# Designing a nanobody against an Auritidibacter DUF732 protein

A tyrosine with glutamates on either side marks this largely helical site. The target is a DUF732 domain-containing protein from Auritidibacter, possibly just one domain of it, and the binder is a nanobody. Every structure and outcome here is a computer prediction, not a measurement.

Target sequence: MNTTTRTLTAISVATLALTGCTQTQEEPTTPQTSPDTTLQDNAYIQQLGDHYVTGNREELLHIGYEHVCYLLEEQHTINGRVIEGTISSTADNNDIQPYTAGRIVEASTDYLCPEVQNNFEPDVYQTGPYKNKTFY

Starting nanobody: QVQLQESGGGLVQAGGSLRLSCAASGTTVSSYSTGWYRQAPGKQREWVAGITTLGTKLYADFVKGRFTISRDNAKNTVFLQMNSLKPEDTAVYYCNRREDYRSRHTGPWGKGTQVTVSS

Here is the predicted structure of the unmutated complex.
Amino acid sequence: MNTTTRTLTAISVATLALTGCTQTQEEPTTPQTSPDTTLQDNAYIQQLGDHYVTGNREELLHIGYEHVCYLLEEQHTINGRVIEGTISSTADNNDIQPYTAGRIVEASTDYLCPEVQNNFEPDVYQTGPYKNKTFY
Amino acid sequence: QVQLQESGGGLVQAGGSLRLSCAASGTTVSSYSTGWYRQAPGKQREWVAGITTLGTKLYADFVKGRFTISRDNAKNTVFLQMNSLKPEDTAVYYCNRREDYRSRHTGPWGKGTQVTVSS
């Protein structure tokens, strides 16, 4: 029951370009949905449990994907204010403590939608859930 | 075949209000997250607000309480109530849905509805 560190790779056809109308921009070709999310969903739930955030699995996943990831994936730039606002709205909209919401936001960006971290500005790492985070 | 149709735009004075509609056909509007987006001339399309399958309402920071998203399942429609409009809100407004709550993939874009805010 080990947590996987974002090695889930679903890209097997990136070589495709194939077929004719090839563009210069690589669109995301990630296979979407279904069984590929099992490992990342489990890692998300495990990390939450490690910080004493428990509850209905399906609801925790919906908060992660539909609130946190949806909001952050729509941002061009993610600074500390965006993160703090996301934590606030997660807490308020789901009637949970700010600490709990912070853990959900962190775990979501760690496991459910890690690519949003590409848009993090440095001041994000001064917000509570990211303040002592080590990046290798 | 799923289709979303935007309506309700128009010309309005600064400080005024408009209500945009996103009517769905070929799907139940509550089965997907629905978002409102806008694009001003020469700018990139930007997200304005979203409503999730569970009814959670999400807003871009620049909205700051001026807009409200809502969903009426009986009319199969998502709305954007826009209050305290400013000239910088002038744009074509689009709605779009996510195809799956685990996916960032959206459906095709429609023609949108023009909102013009005069000073």

Numbering runs sequentially along each chain and follows no antibody scheme. The tyrosine is target Tyr70, flanked by Glu66, Glu73 and Glu74. The nanobody meets this surface with its framework and its three binding loops, CDR1 to CDR3. All mutations are in the nanobody, and each design is built on and compared with the reference, the best design so far.

## CDR1 and CDR2

What does p.Thr56Ile do in CDR2? Predicted binding is essentially unchanged, so the starting nanobody remains the reference. Threonine rests against target Asn93, whereas isoleucine only grazes His67, Asn93 and Asn94. Binder Ser33 also loses its hydrogen bond to target Glu66.

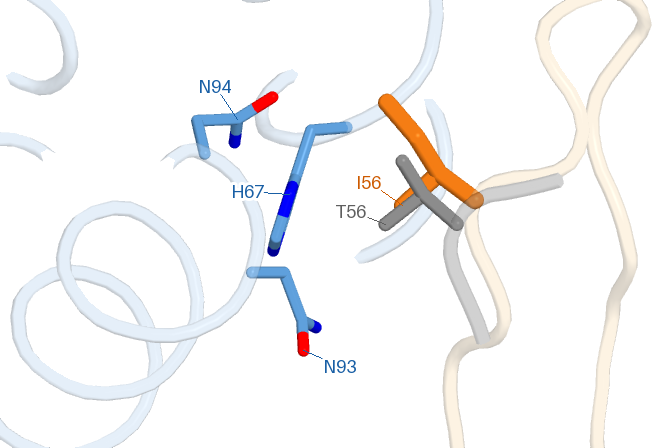
The p.Thr56Ile mutation near target His67, Asn93 and Asn94, with the old side chain gray, the new one orange and target residues blue. Throughout, dashed lines are the polar contacts of just the one model drawn; the text counts only contacts that most of the models share.

How does p.Ser33Asp fare in CDR1? It ranks worse and is dropped. Serine hydrogen-bonds to target Glu66, but the aspartate design cannot be placed reliably on the target. Repulsion between neighboring carboxylates is a plausible cause.

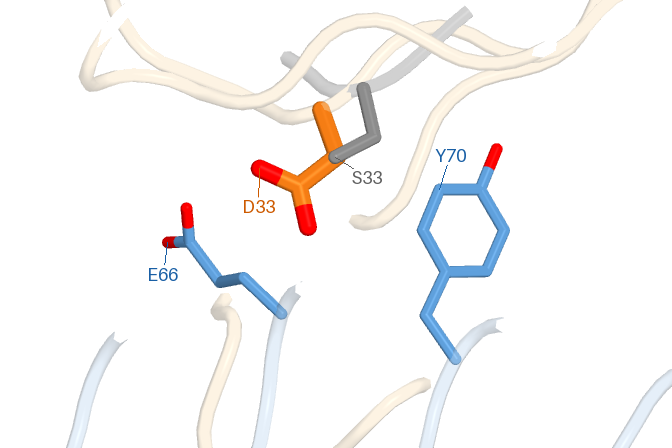
The p.Ser33Asp mutation with target Glu66 and Tyr70.

What if p.Ser33Ile is combined with p.Thr56Ile? Predicted binding is greatly improved, and this becomes the reference. Ile33 trades serine's hydrogen bond for close contact with target Glu66 and Tyr70, while Ile56 lies against Asn93 as threonine did. Binder Lys64 also approaches the like-charged target Arg81. Since p.Thr56Ile alone is neutral, Ile33 probably drives the gain by covering nonpolar surface, though the pair may cooperate.

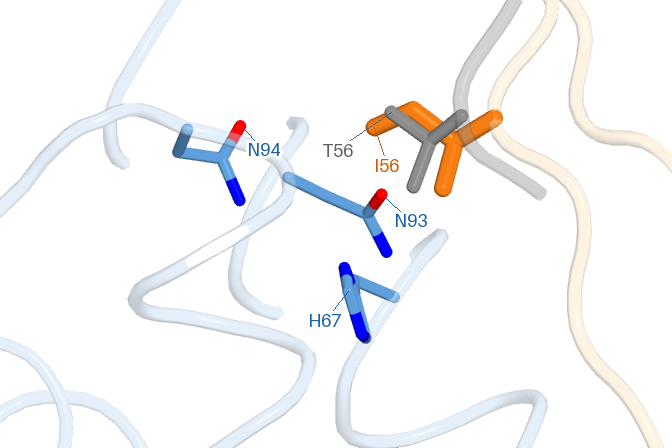
The p.Thr56Ile mutation with target His67, Asn93 and Asn94.

What follows from p.Leu58Thr in CDR2? The design is predicted to bind far worse and is discarded. Leucine nestles against target His67 and Tyr70, whereas the shorter, more polar threonine only brushes Tyr70 and Leu71. Binder Lys64 moves away from target Arg81, but that apparently cannot offset the lost packing.

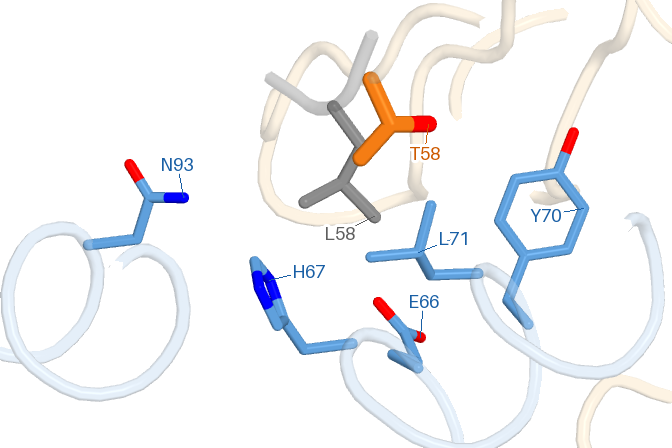
The p.Leu58Thr mutation with target His67, Tyr70 and Leu71.

## CDR3 and CDR2

How do p.Tyr101Trp and p.Arg102Leu perform together in CDR3? They rank worse, and the reference stands. Binder Tyr101 hydrogen-bonds to target His62 and lies against His62, Tyr65 and Glu66. Binder Arg102 touches target Tyr65, hydrogen-bonds to Thr37 and forms a salt bridge with Asp41. The replacements retain only contact with Tyr65. Losing the polar interactions may explain the decline, but neither mutation is isolated.

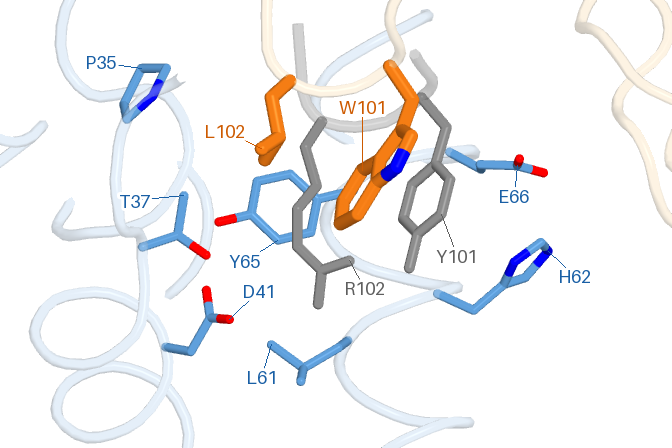
The p.Tyr101Trp and p.Arg102Leu mutations with target Thr37, Asp41, His62, Tyr65 and Glu66.

What about p.Leu58Val in CDR2? Predicted binding is sharply reduced, so leucine stays. Valine contacts target Tyr70 and Leu71 in place of His67 and Tyr70. Elsewhere, binder Ile56 reaches target His67, binder Arg104 pairs with target Glu73, and the Lys64 approach to Arg81 again disappears. These contacts hardly explain so large a loss, but they suggest that nonpolar character is insufficient without leucine's length or shape.

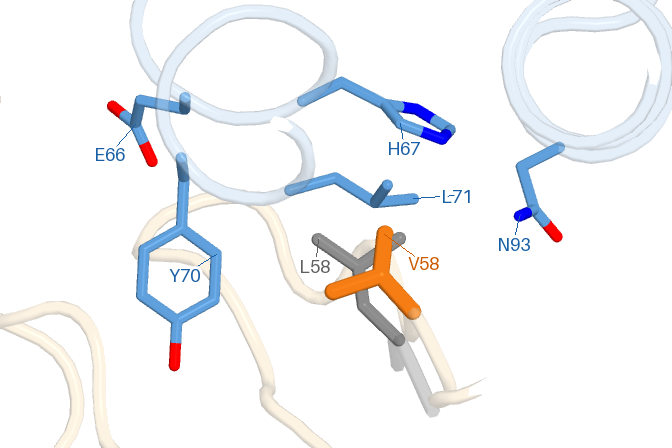
The p.Leu58Val mutation with target His67, Tyr70 and Leu71.

What is the effect of p.Arg98Leu with p.Glu99Asp in CDR3? The pair is predicted to be strongly deleterious and is dropped. Binder Arg98 lies along target Tyr70 and forms salt bridges with Glu73 and Glu74, while binder Glu99 has no lasting contact. The mutant yields no dependable binding pose. Arginine's loss is the likelier cause, although this design cannot separate the mutations.

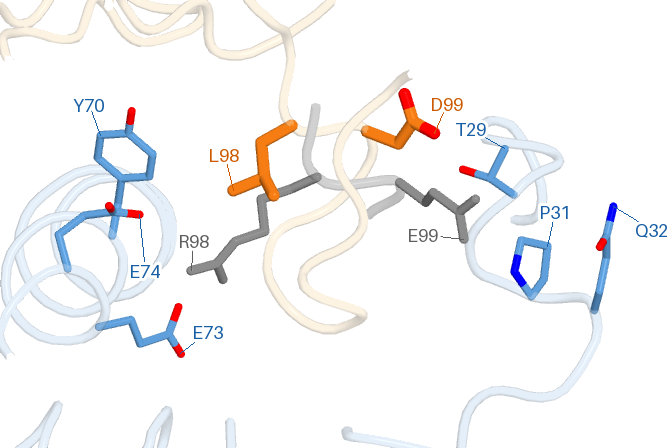
The p.Arg98Leu and p.Glu99Asp mutations with target Tyr70, Glu73 and Glu74.

How does p.Lys57Thr in CDR2 fare alongside p.Tyr101Gln in CDR3? The design is predicted to bind better and becomes the reference. Lys57 scarcely reaches target Asn93, whereas Thr57 hydrogen-bonds to it through the backbone. Gln101 gives up tyrosine's contacts with target His62 and Tyr65 but still touches Glu66. Credit cannot be divided, though an aromatic ring at 101 appears dispensable.

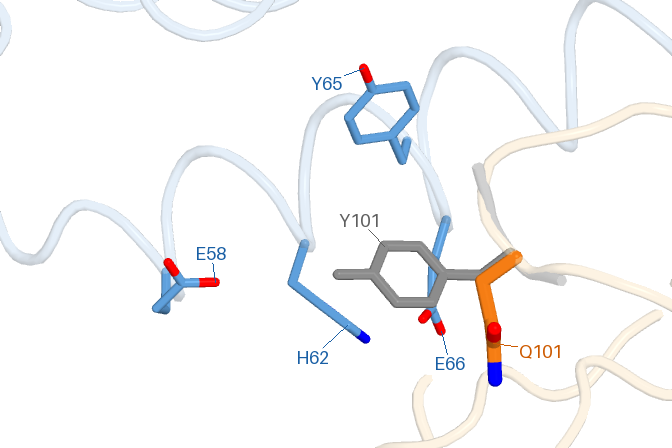
The p.Tyr101Gln mutation with target His62, Tyr65 and Glu66.

## The loops around target Glu66 and Tyr70

What happens with p.Ile33Pro in CDR1 and the reversion p.Ile56Thr in CDR2? The design ranks worse, so both isoleucines stay. Proline keeps contact with target Glu66 but loses Tyr70, while either residue at 56 rests against Asn93. This points tentatively to position 33, where proline also constrains the backbone.

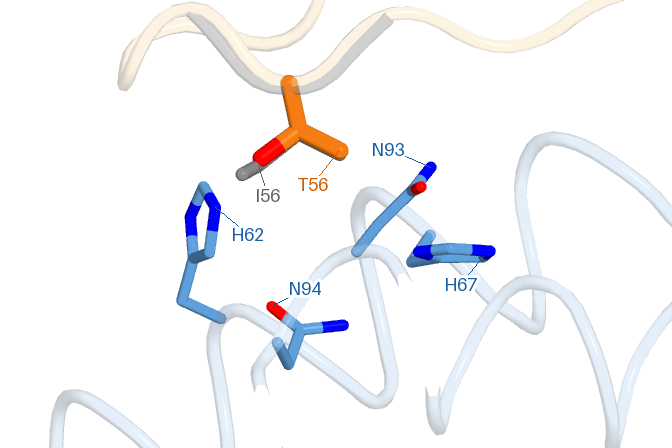
The p.Ile56Thr mutation with target His67, Asn93 and Asn94.

Does p.Thr34Ile in CDR1 make a difference? It is predicted to be neutral and is not kept. Both side chains only skim target Tyr70, so the added nonpolar bulk probably finds little to cover. A salt bridge between binder Asp61 and target Arg81 disappears without evident cost.

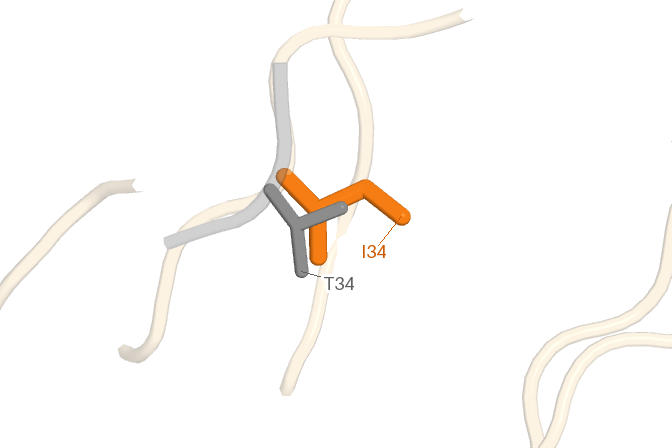
The p.Thr34Ile mutation, with no target residue close enough to be drawn.

Where do p.Ile33Val in CDR1 and p.Thr53Glu in CDR2 lead? The design ranks far worse and is rejected. Valine keeps target Tyr70 but loses Glu66. Binder Thr53 hydrogen-bonds to Glu66 through both backbone and side chain, whereas glutamate loses those bonds and presses a like charge against it. Either mutation could contribute. New contacts from binder Arg102, Ser103 and Arg104 to target Thr37, Pro35 and Glu73, respectively, do not compensate.

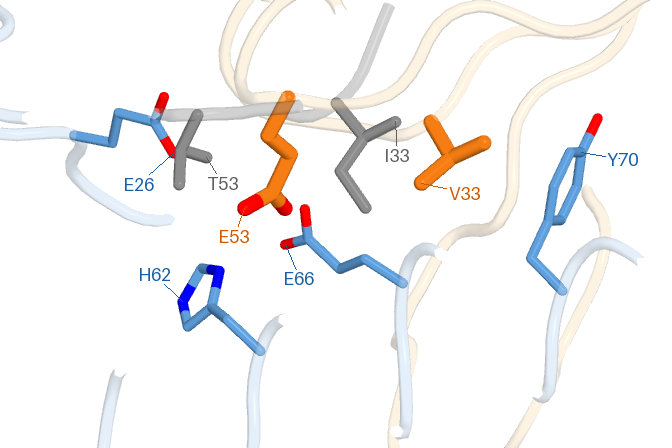
The p.Thr53Glu and p.Ile33Val mutations with target His62, Glu66 and Tyr70.

What comes of p.Thr53Ser in CDR2 with p.Gln101Glu in CDR3? Predicted binding is greatly reduced, and the reference holds. Serine preserves the hydrogen bonds to target Glu66 but loses threonine's packing. Glu101 adds contact with target Tyr65 and a hydrogen bond to His62, yet brings negative charge beside Glu66. The pose shifts, with binder Arg102 and Arg104 gaining contacts to target Thr37 and Glu73. The missing methyl group, charge repulsion or both may be responsible.

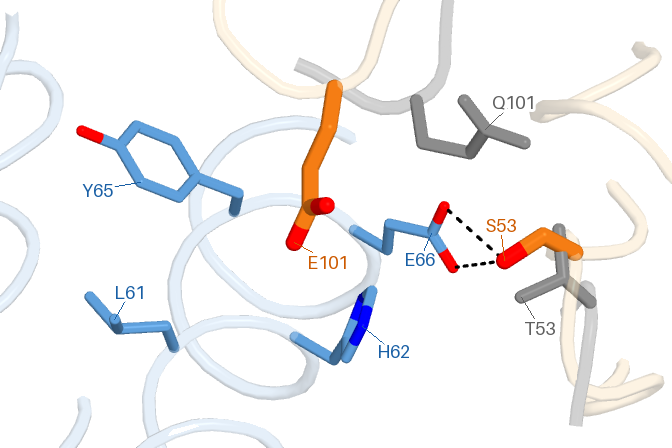
The p.Gln101Glu and p.Thr53Ser mutations with target His62, Tyr65 and Glu66.

How does p.Arg98Tyr fare in CDR3? It is predicted to bind far worse, so arginine stays. No reliable pose emerges. Tyrosine could in principle stack with target Tyr70, but it cannot replace the salt bridges to Glu73 and Glu74. Together with the earlier leucine design, this suggests a need for positive charge here.

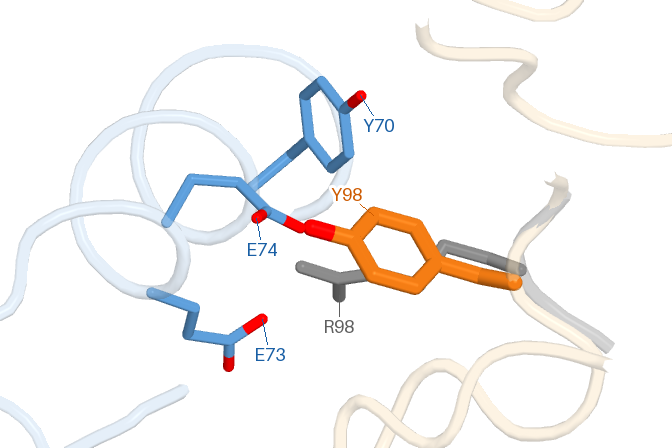
The p.Arg98Tyr variant laid onto the earlier design's pose, with target Tyr70, Glu73 and Glu74.

## The histidine patch and neighboring contacts

What does p.Leu54Asp do in CDR2? It is predicted to be beneficial, and this design becomes the reference. Leucine simply rests against target His62. Aspartate keeps that contact and hydrogen-bonds to His62 and His67, which may outweigh its proximity to the negative Glu66. Binder Ile56 also gains contact with target His67, while binder Thr57 loses its backbone bond to Asn93.

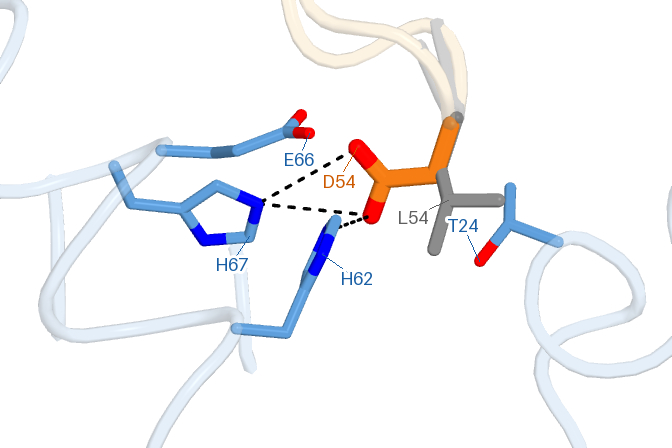
The p.Leu54Asp mutation, with the old binder laid onto the new pose, near target His62, Glu66 and His67.

And p.Leu58Ser, also in CDR2? It ranks far worse and is discarded. Leucine now sits against target Tyr70 and Leu71, which serine hardly reaches. The pose shifts, and binder framework residues Gln44 and Arg45 lose hold of target His76. As with threonine and valine, a smaller side chain seems unable to fill this space properly.

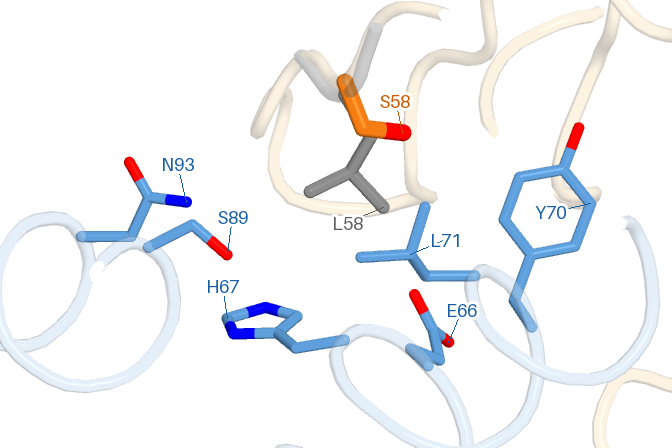
The p.Leu58Ser mutation with target His67, Tyr70 and Leu71.

What is the outcome of p.Asp100Tyr in CDR3? Predicted binding is about the same, so the reference is retained. Aspartate hydrogen-bonds to target Ser34, while tyrosine finds no stable partner. Binder Gln101 loses target Glu66, and binder Arg102 exchanges its hydrogen bond to Thr37 for a salt bridge with target Glu58. These changes may balance, or simply matter little.

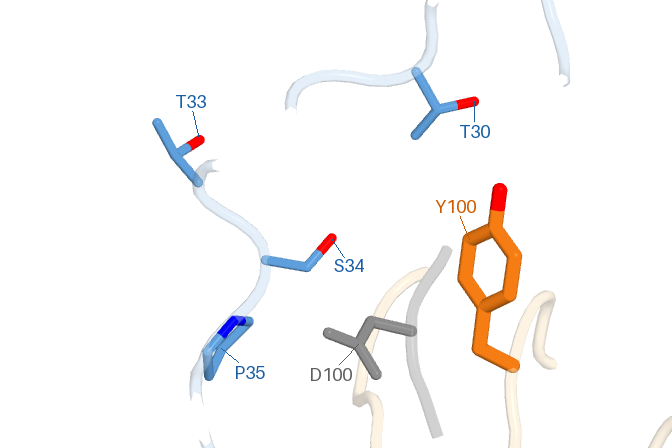
The p.Asp100Tyr mutation with target Thr33, Ser34 and Pro35.

How does p.Thr52Asn perform in CDR2? It is predicted to bind worse and is not adopted. Threonine fits against target Glu66, whereas asparagine only grazes His62 and Glu66. Binder Asp54 moves away from Glu66, and both it and binder Ile56 lose their contacts with target His67. Threonine's compact, branched shape may help position the loop.

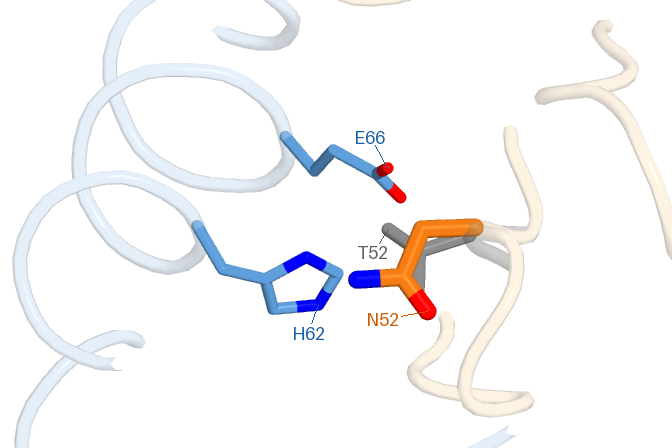
The p.Thr52Asn mutation, with the old binder laid onto the new pose, near target His62 and Glu66.

## What the target wants from a binder

The best design carries p.Ser33Ile, p.Leu54Asp, p.Thr56Ile, p.Lys57Thr and p.Tyr101Gln. It ranks far better than the starting nanobody, and its interface is predicted with confidence.

Final nanobody: QVQLQESGGGLVQAGGSLRLSCAASGTTVSSYITGWYRQAPGKQREWVAGITTDGITLYADFVKGRFTISRDNAKNTVFLQMNSLKPEDTAVYYCNRREDQRSRHTGPWGKGTQVTVSS

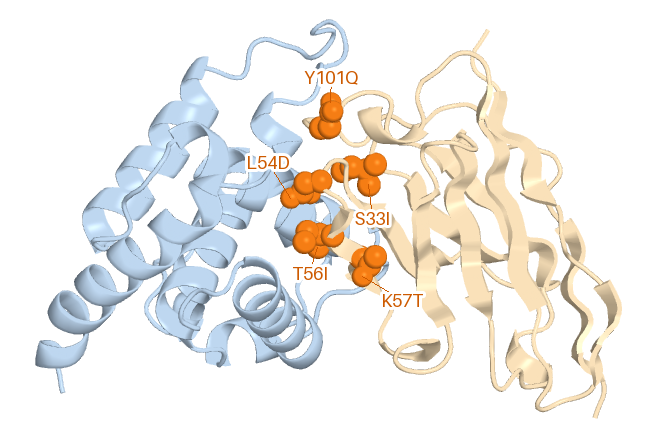
The whole final complex, with the target pale blue, the binder pale orange and side chains that differ from the start as orange spheres.

The predictions favor well-fitted nonpolar side chains around target Tyr70, supplied by binder Ile33 and Leu58. They also favor a long, positive side chain at binder position 98, where arginine spans target Tyr70, Glu73 and Glu74. Binder framework residues Tyr37 and Trp47 add packing and hydrogen bonds here, although neither is tested by mutation.

Beside target Glu66, the predictions favor compact threonines at binder positions 52 and 53 and an uncharged residue at 101, with evidence for the latter two coming from paired mutations. Binder Asp54 suits target His62 and His67, while binder Arg102 and Arg104 meet target Asp41 and Glu115. Binder positions 34, 56 and 100 appear more tolerant.

The predictions argue against shrinking Leu58, removing the charge at 98, or placing acids at 33, 53 or 101. An acid near target Glu66 is favored only at binder position 54, where the target's histidines offer it hydrogen bonds.